Side-chain replacements in a nanobody modelled against a Streptomyces TetR family protein

A surface that mixes hydrocarbon with polar groups asks a binder to cover the first without leaving the second buried and unpaired. The target, a TetR family transcriptional regulator C-terminal domain-containing protein from Streptomyces, presents such a site: helices bearing aliphatic residues, threonines and glutamines, beside a loop carrying an aspartate. All structures and outcomes described here are computed, and none is measured.

Target sequence: MNGSEASIGCLQTSTATVPARMVASRQALLTFAMDFAAEQTTRRISRSLEELGDPPHPRDVLRLTLTEMLPLHADARATSRMNAAYVVEALHDEKVFARTRDAMAQGRLQIEQLIRQAIVDGHIDSTRDPATETNLLLALTGFATLIELNVIDPRDALKAVDQHLDRLFG

Starting nanobody (VHH) sequence: QVQLVESGGGLVQAGGSLRLSCVVSGSIFKLDIKGWYRQAPGKQRELVAAIFVGGNTKYVDSVKGRFTISKDNAKKTVYLQMNSLKPEDTADYFCNLSPIIPGLPDVWGQGTQVTVSS

The predicted pose of the binder on its target:
């Protein structure tokens, strides 16, 4: 369940000195980082959001979603590194794991529903499998690691995203 | 930080109507799936209605034809018009925003109680 916002809202405001064994502060720091990342994403895309139609075209929604999940510029890199730290922490903390899994699964489900509707609306060929196409789109977020390690140029990652979306909607 | 404030709940006779409102601050809103969920005592929370990013809606079968979800992008407000209310609609009703961008957390309101008396 997504009732953890109550515990998130209980962040301590007094910070003089906190002993190393105060485990609650670790969870509070991770919660703060997650909220911060969400806030930064909101700011980054506000201009792009104004340019979207109502309802927005599904290709535009998917492109914005994928490019926001990639470290294409300095502030997006900070978010990407924070997300990577979450995944590592999730492997060692059951509450972090559950929250991370739930947030990722919800986004995946929403993308699949968008693709299902795009098929109904004739934007995507009806022979495409929505679940498979969703997984392929999310696999493109794997570019984040390659970009961070300078294995590929961010422009090459964007080109691949655009080519894939053109193929999906073509 | 994103906050959701529900209003419009209360006590109503069977066959009556209520309109729930959910005012949202600090969200992307346009890229969020807007939803209403409900939880009756001793039961799991269930989806009642949703507006997806693409504009399409979904309703649980038990409310189809009686409930209507809508939104106002300028006011960042989600509504649930509930008509022909039945005692089995009695529950706490929660507003939810579910971002389409994976990894961003869902946001929930505190809920508003709807009680339908026979």

Numbering is sequential along each chain and follows no antibody scheme. Replacements are always in the binder, and target residues are labelled as such. Each variant is made from, and compared with, the template, meaning the best design up to that point.

The I28V variant shows reduced predicted binding. In CDR1, I28 lies against target T42, I45 and L49, whereas valine, one carbon shorter, retains only target T42. Binder L31 and I101 pick up target I45, but apparently do not compensate in this template. The replacement is dropped.

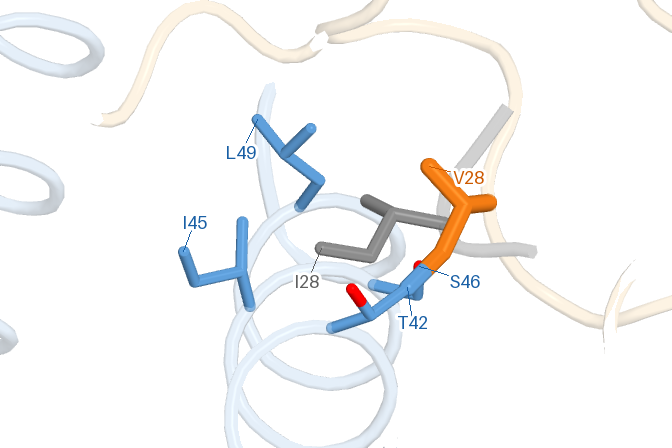
I28V near target T42, I45 and L49, with the old side chain gray, the new one orange and target residues blue. The close-ups each come from a single predicted structure, whose polar contacts are dashed; the text follows the consensus of the predictions, so the two can differ.

The G55D/I100W variant, modelled in complex with the target, is seemingly a weaker binder. In CDR2, G55 only grazes target P55; aspartate contacts it but brings a negative charge close to target D54. In CDR3, tryptophan keeps the contacts of I100 with target V61, Q110, I111 and L114 and adds a hydrogen bond to target T65. The binder shifts, and K30 loses its bond to the backbone of target L52. Repulsion or bulk could be responsible, and neither replacement is kept.

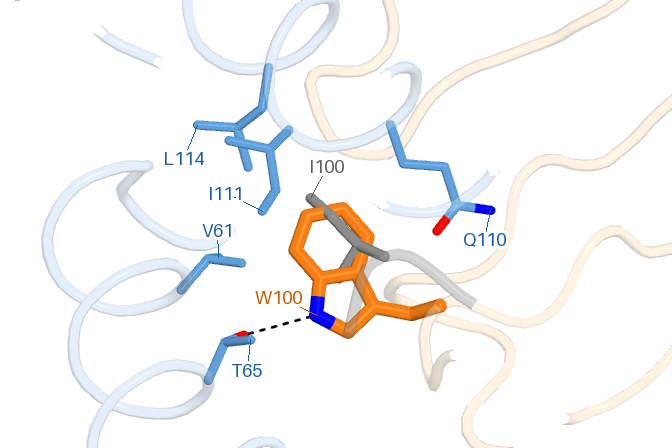
I100W with target V61, T65, Q110, I111 and L114.

The likely effect of I100L with I101A is that binding gets much weaker. No reliable complex emerges, so the new contacts are unknown. Leucine alters the branching at position 100, and alanine removes most of the side chain that meets target T65. Either could spoil the fit of CDR3, and both are discarded.

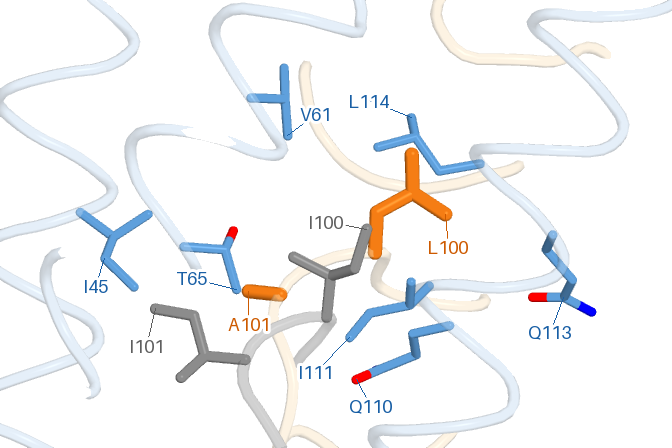
I100L and I101A with target I45, V61, T65, Q110 and I111.

Our model suggests that V53I does not appreciably affect recognition of the target. This CDR2 valine rests against target V61, and isoleucine keeps that contact while reaching target P56. There seems to be room for the extra carbon but little reward, so the template retains valine.

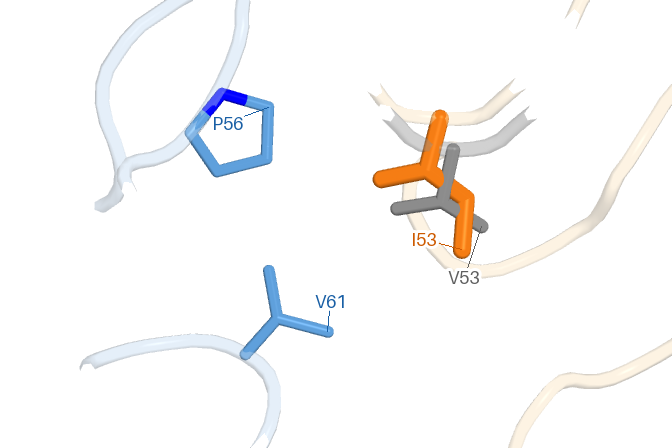
V53I beside target P56 and V61.

Variant L31V behaves in the calculations as a severely compromised binder. L31 in CDR1 sits among target L49, V61 and L64, a wholly aliphatic patch. The valine variant cannot be placed with confidence, perhaps because a shorter, β-branched side chain fails to span that patch. Leucine stays.

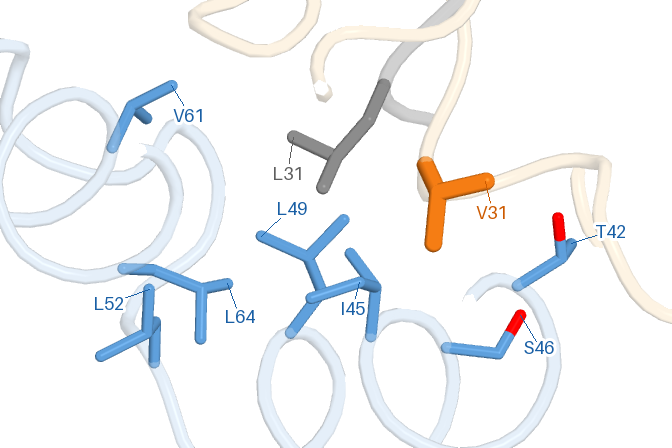
L31V with target L49, L52, V61 and L64.

Following I101L and L104M, the nanobody is predicted to bind more strongly. In CDR3, I101 meets target T65, while leucine also reaches target I45 and L64. Methionine only brushes target A38, T41 and T42, where L104 lay firmly against target A38, and binder P102 loses target M104, G107 and I111. Wider hydrophobic coverage by L101 is a plausible explanation, but neither replacement is tested alone. Both enter the template.

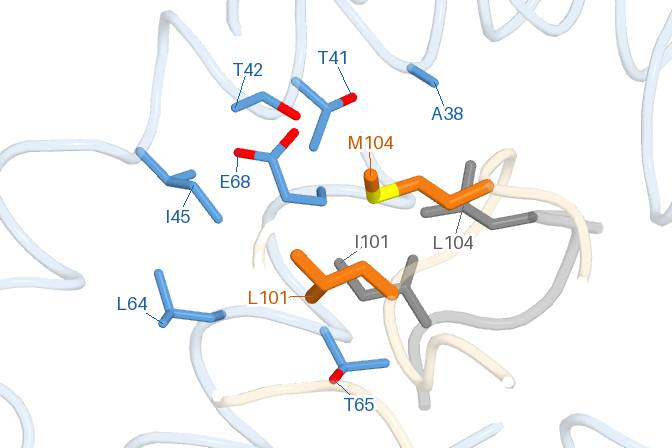
I101L and L104M with target A38, T41, T42, I45, L64 and T65.

The G103K variant shows greatly reduced predicted binding. G103 in CDR3 makes only glancing contact with target A38, and the lysine variant has no dependable binding mode. A charge may be costly next to the hydrophobic residues of this loop, though no contacts are available to confirm it. Lysine is not adopted.

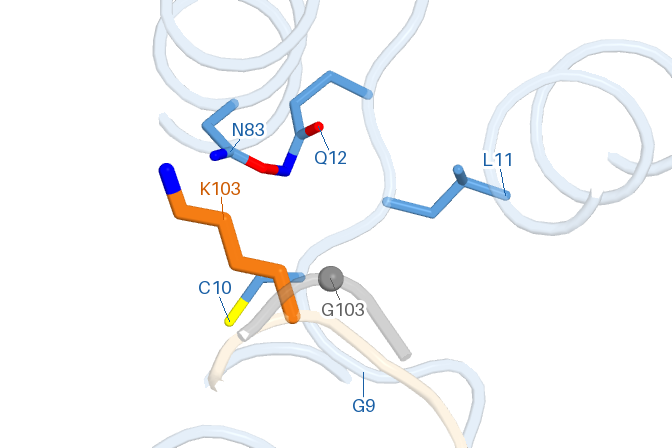
G103K, laid onto the template's pose, with target G9, C10, L11, Q12 and N83.

The L31Y variant, modelled with the target, appears to be a weaker binder. Leucine here contacts target L49, L52 and V61; tyrosine keeps target V61 but otherwise meets target L114 and Q117 as the binder shifts. K30 gains a salt bridge to target D121 but loses its bond to the backbone of target L49, and I28 leaves target T42 and I45. With the valine result, this suggests a patch sized for leucine, which is retained.

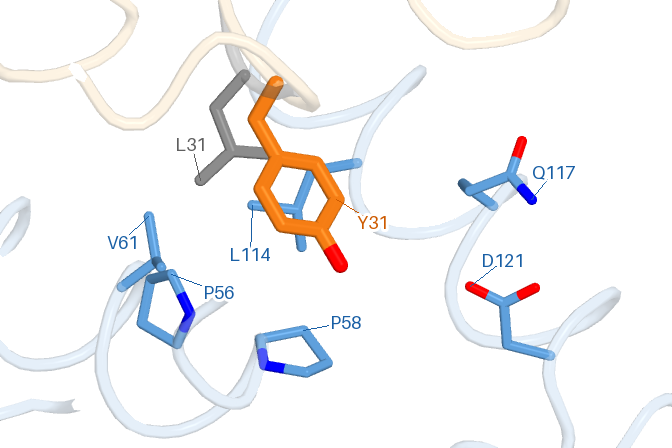
L31Y with target V61, L114, Q117 and D121, the template laid onto the variant's pose.

The expected effect of K30R is that binding gets much weaker. This CDR1 lysine hydrogen-bonds to the backbone of target L49 and L52 and lies against target P56. Arginine preserves the charge, yet yields no trustworthy complex. Its broad, flat guanidinium group may not fit where a compact amine meets the backbone carbonyls. The template keeps lysine.

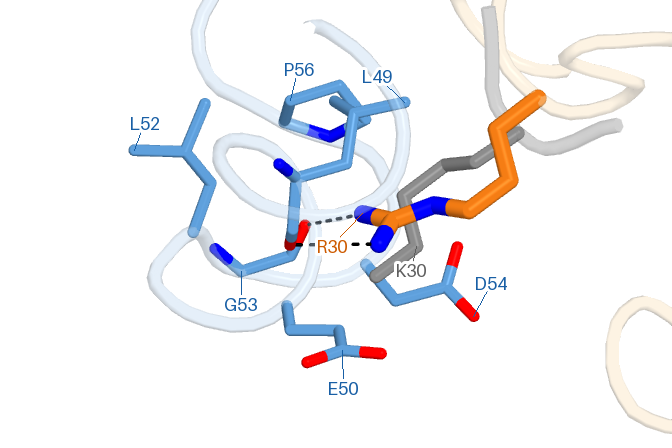
K30R with target L49, L52, D54 and P56.

Our model suggests that I33R severely hinders recognition of the target. I33 in CDR1 touches target Q110. Although arginine could in principle hydrogen-bond to glutamine, the variant finds no convincing placement, possibly because a long, charged side chain has too little room here. It is set aside.

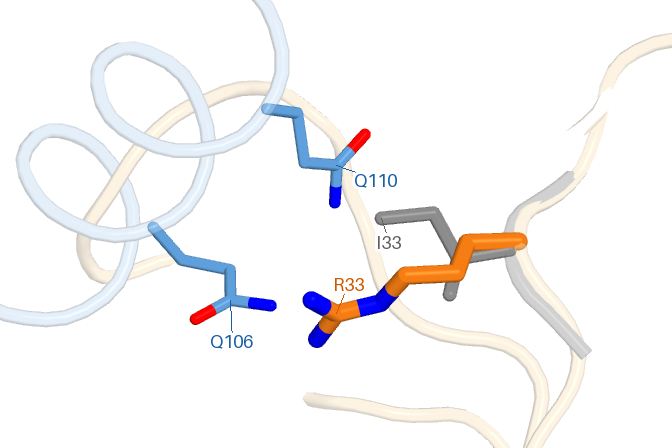
I33R, laid onto the template's pose, with target Q106 and Q110.

Variant D106Y is computed to be roughly equivalent to the template. The CDR3 aspartate has no persistent partner, while tyrosine touches target N2. A contact so near the chain terminus, which may be mobile, probably adds little, and the replacement is not carried forward.

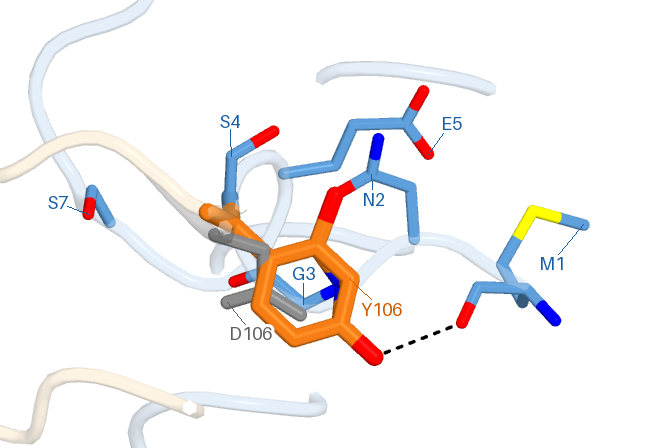
D106Y with target M1, N2, G3 and S4.

Following G103F, the nanobody is expected to bind more strongly. Where glycine only skims target A38, phenylalanine settles against target T79. Hydrogen bonds from K30 to the backbone of target L49 and from binder S98 to target Q106 are lost, so burial of the ring presumably outweighs them. The contrast with lysine suggests that this position accepts bulk if it is nonpolar. F103 joins the template.

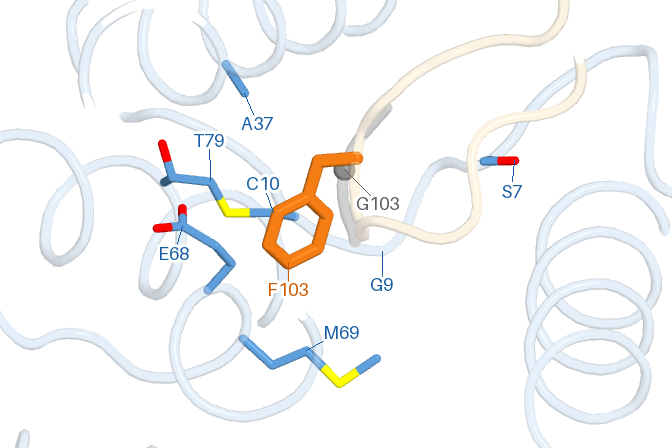
G103F with target E68, M69 and T79.

The G55I variant shows sharply reduced predicted binding. Glycine lies just within reach of target P55, whereas isoleucine meets target Q117 in a shifted complex. F103 exchanges target T79 for target M34, which binder P105 loses. Both variants with a side chain at position 55 move the binder and fare worse, so this turn may need glycine's small size or backbone freedom. Glycine remains.

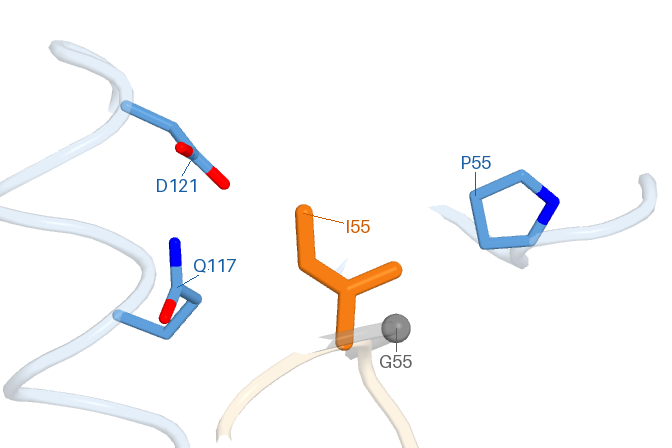
G55I with target P55, Q117 and D121.

The M104G variant, modelled in the complex, is seemingly a far weaker binder. In the template, binder M104 lies against target A38 and T41; glycine leaves these and only approaches target A103. The binder moves, with I100 losing target V61 and P102 losing target T65. A side chain here probably braces CDR3 against the helix, and methionine is kept.

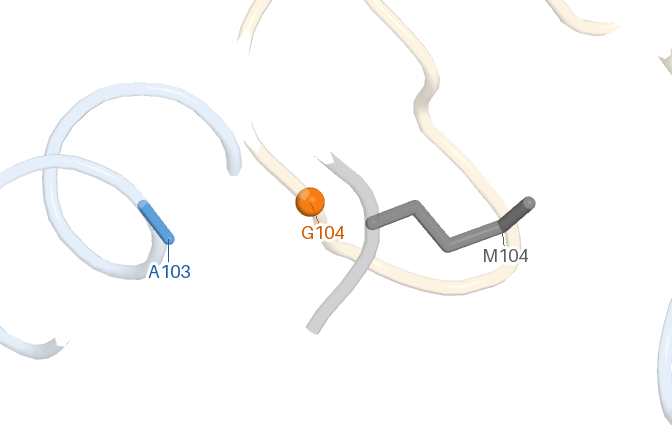
M104G with target A103, the template laid onto the variant's pose.

The likely effect of K58E is that binding gets neither stronger nor weaker. Neither residue makes a lasting target contact from this CDR2 position, which probably explains why reversing the charge matters so little. The template is unchanged.

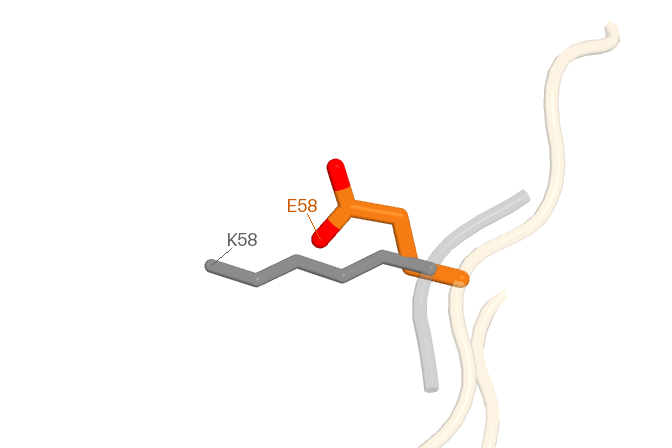
K58E, with no target residue close enough to be drawn.

Our model suggests that M104H leaves recognition of the target essentially unaffected. Histidine preserves methionine's contacts with target A38 and T41, and hydrogen-bonds to target T42 and the backbone of target A38. K30 also regains its bond to target L49. The new bonds may only repay the cost of removing water from a polar ring. Filling this space seems to matter more than polarity, and methionine stays.

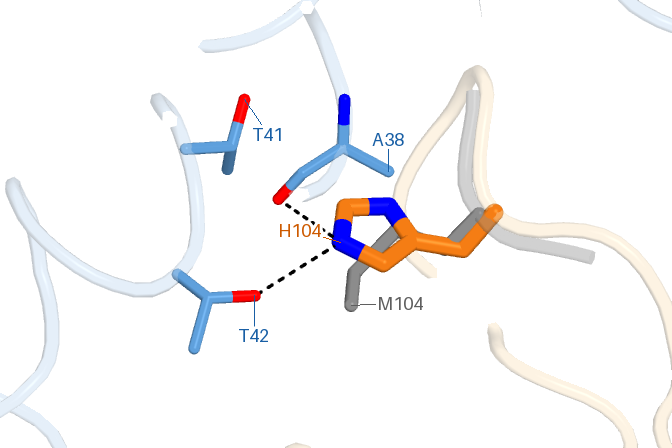
M104H with target A38, T41 and T42.

Variant I33G behaves computationally as an improved binder. Glycine gives up nearly all of isoleucine's contact with target Q110, and the binder settles differently. Binder N56 gains hydrogen bonds to the side chain and backbone of target Q113, and S98 switches its bond from target Q110 to target Q106, while K30 loses target P56 and L31 loses target L52. Removing bulk may let these polar groups align, consistent with the poor result for arginine. G33 enters the template.

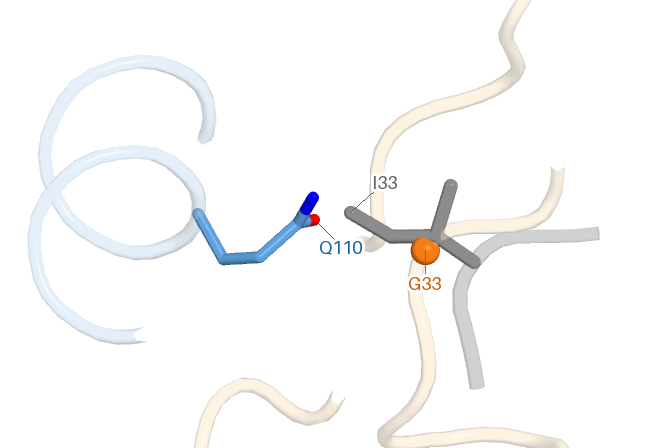
I33G beside target Q110.

Following I28V and K58E, the nanobody is predicted to bind about as strongly as before. Valine now retains isoleucine's contacts with target T42, I45 and L49, position 58 remains without a partner, and V53 loses target V61. The earlier cost of I28V may therefore depend on how the binder is seated, although K58E is also present here. Neither replacement is kept.

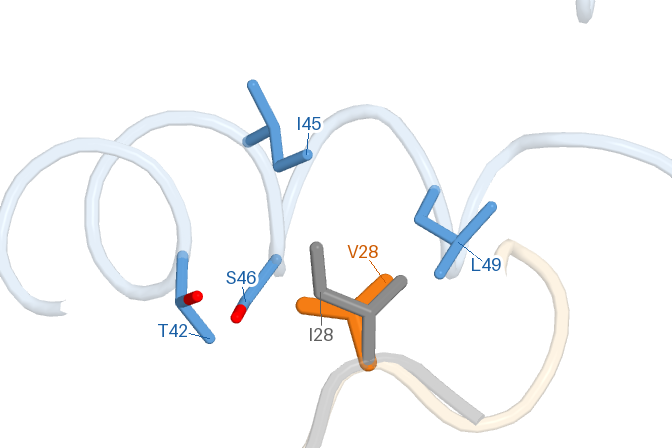
I28V with target T42, I45, S46 and L49.

The best design carries I33G, I101L, G103F and L104M. Its predicted binding is far better than that of the starting nanobody, and its interface is modelled with confidence. In this complex F103 lies among target M69, N83, V87, T100 and M104, no longer against target T79, and L101 retains only target T65, so the contacts seen when a replacement is introduced need not persist.

Final sequence: QVQLVESGGGLVQAGGSLRLSCVVSGSIFKLDGKGWYRQAPGKQRELVAAIFVGGNTKYVDSVKGRFTISKDNAKKTVYLQMNSLKPEDTADYFCNLSPILPFMPDVWGQGTQVTVSS

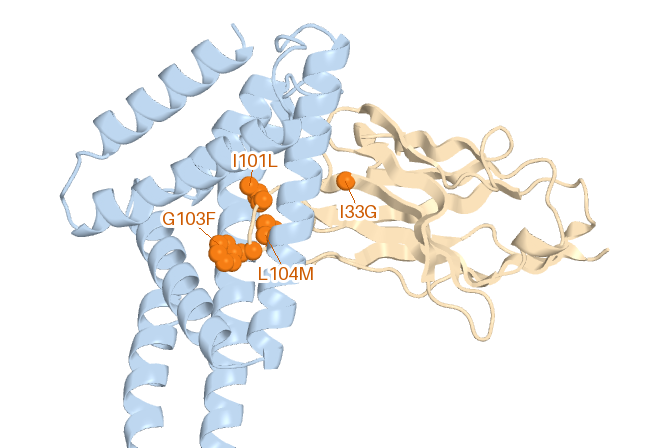
The whole final complex, with the target pale blue, the binder pale orange and side chains that differ from the start as orange spheres.

For this target, the predictions favor two hydrophobic groups on the binder. In CDR1, leucine at 31 covers target L49, V61 and L64, and isoleucine is the safer choice at 28 for target T42, I45 and L49. In CDR3, I100, L101 and P102 lie against the helices, phenylalanine at 103 occupies a largely nonpolar site, and position 104 needs a substantial side chain, such as methionine or histidine, against target A38.

The favored polar anchor is lysine at 30, bonded to the backbone of target L49 and L52, with glycine at 33 apparently letting N56 and S98 reach target Q113 and Q106. Framework K71 and N73 pair with target D54, though their importance is untested. The predictions argue against arginine at 30 or 33, valine or tyrosine at 31, lysine at 103, glycine at 104, and replacing G55, while the changes tried at 53, 58 and 106 offer little.